Mutating a minibinder against a bacterial DUF2283 domain-containing protein

The target is a DUF2283 domain-containing protein from bacteria.

Target sequence: MYPENSKTNVVINYDKKNDILYVSFGPPRPSYSVAEIDDVFIMKDIVTQEYSGLKILDFLERLNDGSLRDLNLPFCFDFEELEREFKRNCNCNSNN

Starting binder sequence: SKKNKKLLIKLTDIGKQLAMIVYVMEKSRNADSKKNLDLFIKMYNQRKKEFNKYKKKLDYSDFSEKELKLIEKRFKKETKKHDKLVKKIKKQ

The two are predicted to dock like this:
């Protein structure tokens, strides 16, 4: 499994009301959580058992205090790229 | 409370996962895959166990009695529906 397929299809959805970031590795697929680490849920595809995404509770809170990078994931994940993608989505402004 | 709000989010998420596992089991029934069916049943049971764990952690005092009754009724109804479907699939 290559969670570092950042060039192709990391899809994010942010629930602003609940401060939850939904991260999909490629197109969304039927998934279930296999582990929880500090309110971060690691998702696998039900059929293939490939890692399929992350669900990050308290995302903006953790982004602001820098604690996202302390997470012990069972795979390599580029949190810096995730932060850039999130900020790009929040700062979608074409004036410059 | 923030703890109870998080628990409700987790319960809702597991409920969706249970439904999705049942859906995949239903599709796989026609694919004649006994090994995959056993795996899906194991996933279902693990997720249901975790659902019950989080349900026990809810603090009743943070919600009105009416709100909690609605939450319990919904989760119990959906769990019972899914349990019935899993049982039906196992008997084929």
């Amino acid at each position: 499994m290559y969670p570092e397929n950042s060039k192709t299809n990391v899809v994010i959805n942010y629930d602003k009301k609940n401060d939850i970031l939904y991260v999909s590795f490629g197109p969304p697929r039927p998934s279930y959580s296999v582990a929880e680490i500090d309110d971060v849920f690691i998702m696998k595809d039900i059929v293939t058992q490939e890692y399929s995404g992350l669900k990050i509770l308290d995302f903006l809170e953790r982004l602001n205090d820098g604690s996202l990078r302390d997470l012990n994931l069972p795979f390599c994940f580029d949190f810096e790229e995730l932060e850039r993608e999130f900020k790009r989505n929040c700062n979608c402004n074409s004036n410059n | 409370s923030k703890k109870n709000k998080k628990l409700l989010i987790k319960l809702t998420d597991i409920g969706k996962q249970l439904a999705m596992i049942v859906y995949v089991m239903e599709k796989s029934r026609n694919a004649d895959s006994k090994k995959n069916l056993d795996l899906f049943i194991k996933m279902y049971n693990q997720r249901k166990k975790e659902f019950n764990k989080y349900k026990k952690k809810l603090d009743y005092s943070d919600f009105s009695e009416k709100e909690l009754k609605l939450i319990e009724k919904r989760f119990k109804k959906e769990t019972k529906k899914h349990d019935k479907l899993v049982k039906k699939i196992k008997k084929q």

All structures and mutation effects described here come from computation, and none has been measured in an experiment.

Problem 1. In the binder, M20 on helix 1 rests against target P30 and I46, and M43 on helix 2 against target Y32 and I46. What do M20S and M43L do together?

Solution. The calculation finds little difference, so the starting design stays. Binder S20 keeps target P30 and L43 keeps target Y32, but both lose target I46. New packing, by binder Y23 and V24 on target P30 and by binder Q17 on target S33, may compensate.

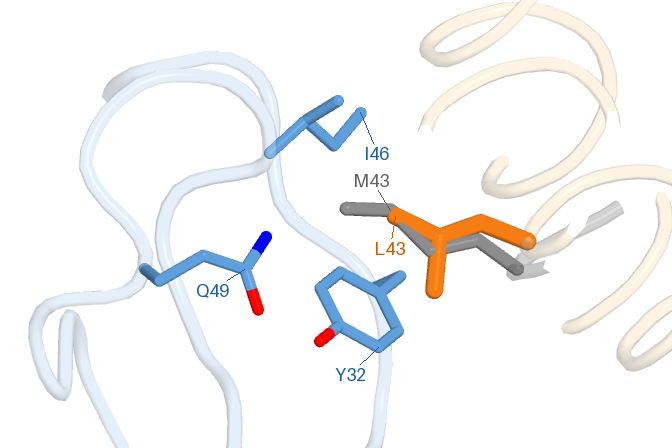
Binder M43L, with the old side chain in gray, the new one in orange, and target Y32, I46 and Q49 in blue. Only one of the repeated predictions is pictured each time, with dashes for its possible hydrogen bonds; the discussion ignores those that don't recur across predictions.

Problem 2. Binder M20 touches target P30 and I46, while binder Y54, on helix 2, hydrogen-bonds to target E36. How does M20I with Y54D fare?

Solution. It is strongly disfavored and is dropped. No reliable bound arrangement emerges. An aspartate could forfeit the hydrogen bond and repel target E36, though the branched isoleucine might also fit poorly.

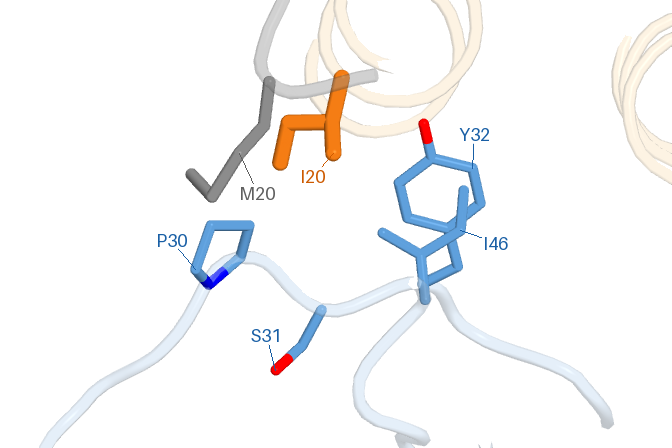
Binder M20I beside target P30, S31, Y32 and I46.

Problem 3. Binder K2, at the start of helix 1, forms a salt bridge with target E61. What follows from K2R?

Solution. The prediction is essentially unchanged, and lysine stays. Arginine pairs with target D58 as well as E61, but either positive side chain seems adequate beside this acidic patch.

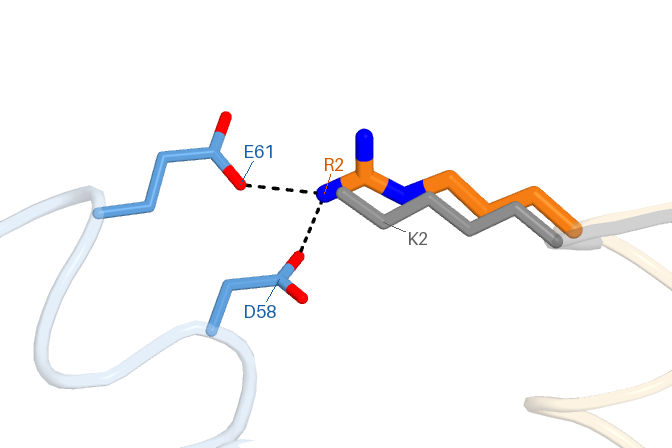
Binder K2R with target D58 and E61.

Problem 4. Binder E50, on helix 2, lies near another negative charge, target E36. What is the effect of E50Q?

Solution. The variant ties in silico and is not kept. Glutamine removes the charge and makes no lasting target contact, which suggests that any repulsion costs little.

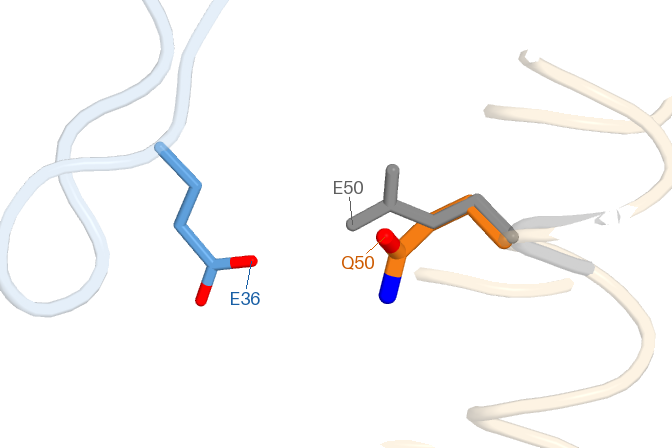
Binder E50Q near target E36.

Problem 5. Binder I9, on helix 1, lies against target N18 and I20, and binder E50 still neighbors target E36. How do I9W and E50S perform together?

Solution. The pair outperforms the starting design in silico and is carried forward. Binder W9 spreads across target I20, Y22, F41, K55 and L57, while S50 has no stable partner. Binder Q46 gains a hydrogen bond to the backbone of target S33, although binder Q17 and R47 each lose one to that serine.

The large indole ring probably covers this mostly hydrophobic strand surface better than isoleucine does. The neutral result of E50Q also points toward tryptophan, but this round isolates neither mutation.

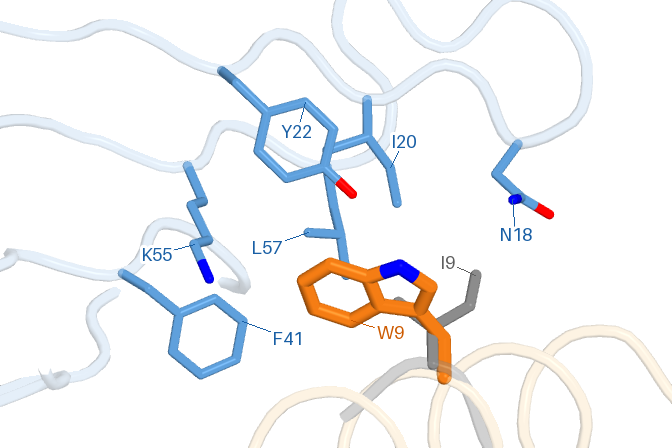
Binder I9W among target N18, I20, Y22, F41, K55 and L57.

Problem 6. In the best design so far, binder M43 contacts target Y32 and I46. What does M43L do alone?

Solution. There is no clear predicted gain or loss, so methionine remains. Leucine holds target Y32 and gives up I46. Elsewhere, binder F40 reaches target V47 and binder Q46 loses its hydrogen bond, changes that may roughly balance.

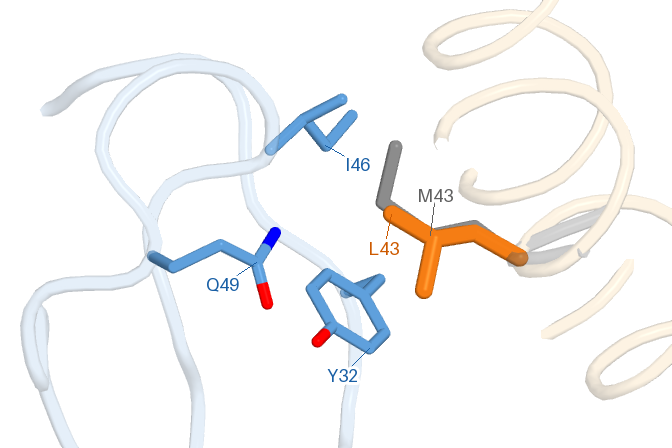
Binder M43L with target Y32, I46 and Q49.

Problem 7. How does M43T, which places a smaller, more polar residue at the same binder site by target Y32 and I46, compare?

Solution. It comes out about even and is set aside. Threonine also keeps target Y32 without I46, and binder F40 again meets target V47. The long reach of methionine appears dispensable.

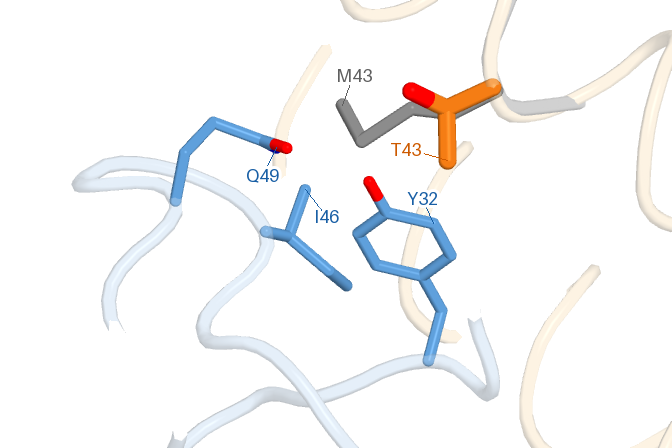
Binder M43T with target Y32, I46 and Q49.

Problem 8. Binder W9 covers target I20, Y22, F41, K55 and L57, and binder M20 touches target P30 and I46. What happens with W9N and M20R?

Solution. The result is a large predicted loss, and both are discarded. Binder N9 only grazes target N18, while R20 trades its packing for a hydrogen bond to the backbone of target S31. Uncovering the hydrophobic patch is a likely cause, though the charged arginine may contribute.

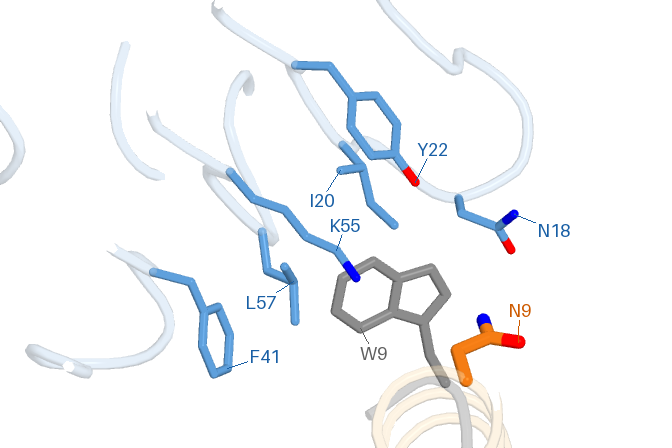
Binder W9N among target N18, I20, Y22, F41, K55 and L57.

Problem 9. Binder I41, on helix 2, has no persistent contact with the target. What does I41T do?

Solution. The calculation favors it, and it joins W9 and S50 in the best design so far. Threonine has no regular target partner either, and binder M20 and F40 lose their packing against target I46. The contacts do not explain this gain.

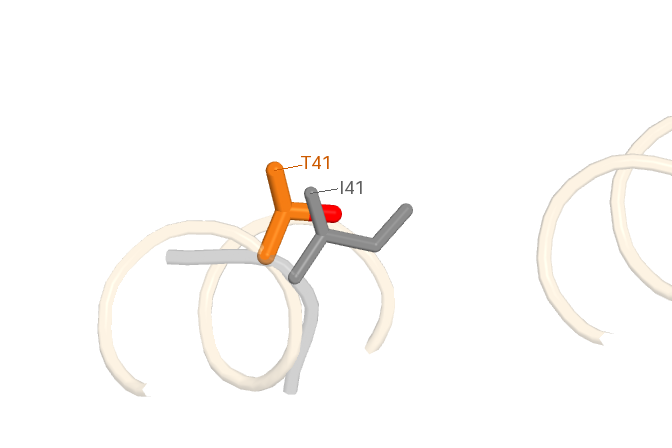
Binder I41T, with no target residue close enough to draw.

Problem 10. Binder D13, on helix 1, lies against target K55 and forms a salt bridge with it, while binder F40, on helix 2, just brushes target I46. How do D13N and F40Y fare?

Solution. The calculation is indifferent, and neither is adopted. Binder N13 hydrogen-bonds to target K55, and Y40 has no settled contact. Binder R47 loses packing while Q17 and Y23 gain some. A neutral polar partner for the target lysine may be enough.

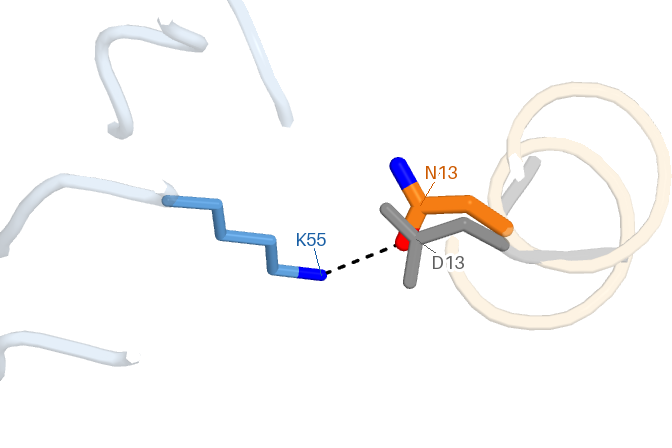
Binder D13N beside target K55.

Problem 11. With binder D13 still paired to target K55, what is the effect of D13W?

Solution. This mutation underperforms in silico, so aspartate stays. Tryptophan contacts target S33, F41, M43 and K55, but the salt bridge is gone, and binder Q17, I21 and V24 lose packing on target Y32, I46 and P30, respectively. The ring probably deprives the lysine of a polar partner and shifts the rest of the helix.

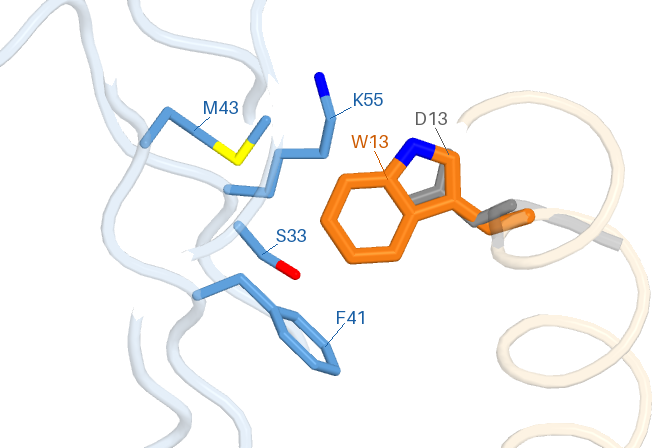
Binder D13W with target S33, F41, M43 and K55.

Problem 12. Binder K6, on helix 1, forms salt bridges with target D39 and D58 and leans on target L57. What does the charge reversal K6E do?

Solution. It is about neutral in silico and is not retained. Glutamate sits near both target aspartates, where repulsion would be expected, and binder V24, Q46 and R47 lose contacts. The contacts leave this tolerance unexplained, but it warns against assuming that every modelled salt bridge matters.

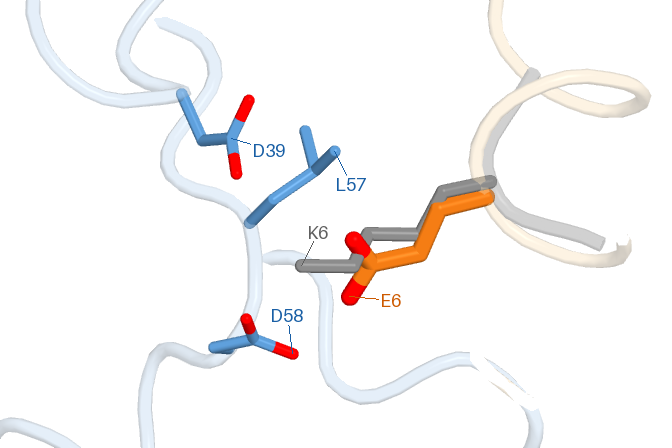
Binder K6E with target D39, L57 and D58.

Problem 13. Binder K53, on helix 2, makes only glancing contact with target E36. How does K53P fare?

Solution. It underperforms by a wide margin and is rejected. The calculation cannot place the binder with confidence. Proline lacks the backbone amide hydrogen that a helix uses, so it probably distorts helix 2 next to binder Y54.

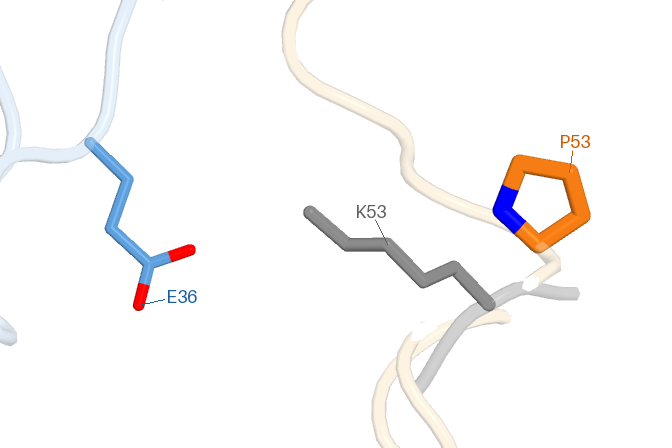
Binder K53P laid onto the earlier design's pose, with target E36.

Problem 14. Binder Q17, on helix 1, touches target Y32 and hydrogen-bonds to the backbone of target S33. Binder Y54 both touches and hydrogen-bonds to target E36. What do Q17T and Y54D do together?

Solution. They bring a large predicted loss and are dropped, with the bound position left uncertain. Y54D is shared with round 2, which strengthens the suspicion against an acid there. It is not isolated in either round, however, and threonine may be too short to replace glutamine.

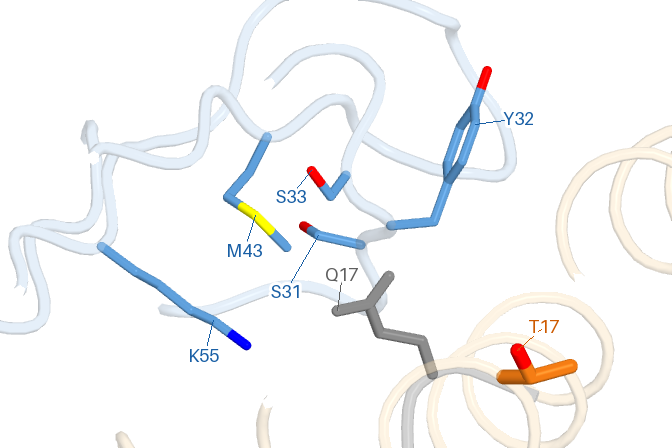
Binder Q17T laid onto the earlier design's pose, with target S31, Y32, S33, M43 and K55.

Problem 15. Binder Q17 reaches target Y32 and the backbone of target S33. What happens with Q17A alone?

Solution. The calculation disfavors it, and glutamine is kept. Alanine makes no lasting target contact, and binder I21, Q46 and R47 also lose interactions. Glutamine's length and amide group probably help seat both helices against this target strand.

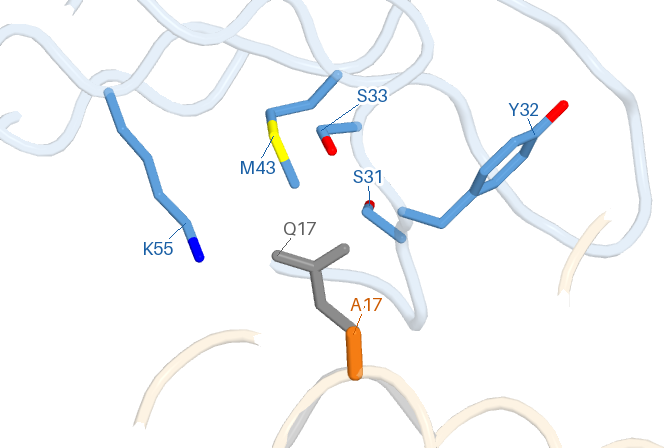
Binder Q17A with target S31, Y32, S33, M43 and K55.

Problem 16. Binder M20 rests on target P30. Binder R47, on helix 2, lies along target Y32 and S33 and hydrogen-bonds to the latter's backbone. How do M20S and R47S perform?

Solution. The pair gives a predicted loss and is not carried forward. Binder S20 only skims target P30, S31 and I46, S47 has no steady partner, and binder Y54 loses its packing on target E36. Since M20S is tolerated in round 1, losing arginine's reach is the likelier cause, though the surrounding sequence differs.

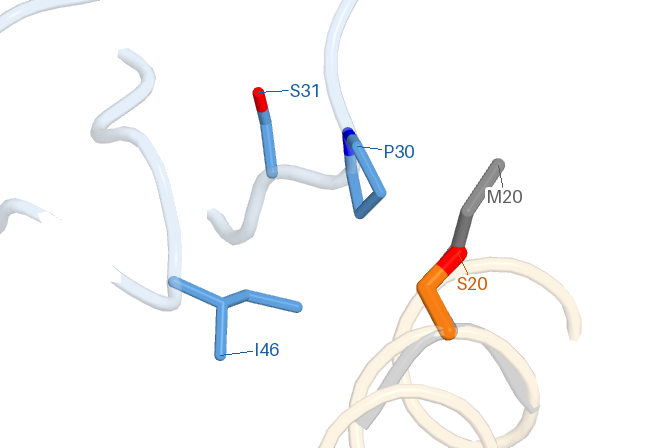
Binder M20S with target P30, S31 and I46.

Problem 17. Binder K10, on helix 1, forms salt bridges with target E36 and D39 and touches target F41, while binder D13 pairs with target K55. What follows from K10R with D13L?

Solution. The combination is heavily disfavored and is discarded. Binder R10 keeps the same partners, while L13 lies against target F41 and K55 without a salt bridge. Leaving target K55 without a polar partner would fit the asparagine, tryptophan and leucine results alike, although a cost from K10R cannot be excluded.

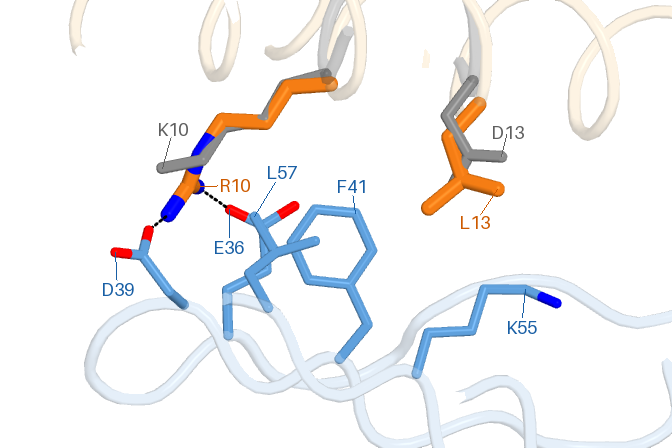
Binder K10R and D13L with target E36, D39, F41, K55 and L57.

The best design overall comes from round 9. It carries I9W, I41T and E50S, and it far outperforms the starting design in silico.

Its sequence is: SKKNKKLLWKLTDIGKQLAMIVYVMEKSRNADSKKNLDLFTKMYNQRKKSFNKYKKKLDYSDFSEKELKLIEKRFKKETKKHDKLVKKIKKQ

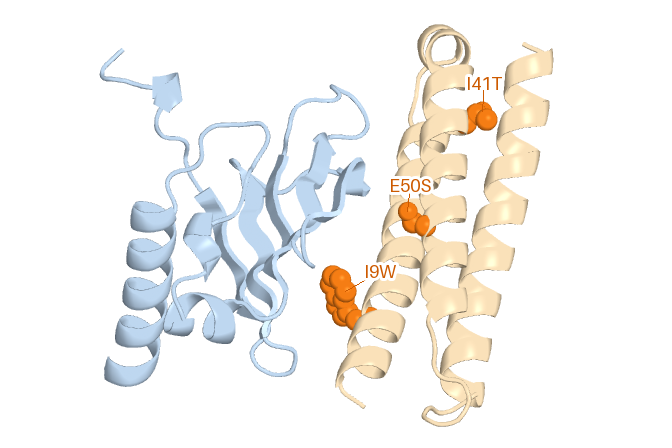
The final complex, with the target in pale blue, the binder in pale orange, and side chains that differ from the start as orange spheres.

Against this target, the predictions favor designs with a large aromatic residue at binder position 9, covering target I20, Y22, F41 and L57, and a small acidic or polar residue at position 13, facing target K55. They also favor long hydrogen-bonding side chains, Q17 and probably R47, against target Y32 and the S33 backbone. The best design keeps K10 by target E36 and D39 and Y54 by target E36, though neither is tested alone. Threonine is preferred to isoleucine at binder position 41 for reasons the contacts do not show.

Binder positions 2, 6, 43 and 50 tolerate the substitutions tried. The predictions argue against bulky hydrophobic residues at binder position 13, shortening Q17, and proline at position 53. With less certainty, because the mutations come in pairs, they also argue against small polar residues at positions 9 and 47 and an acid at position 54.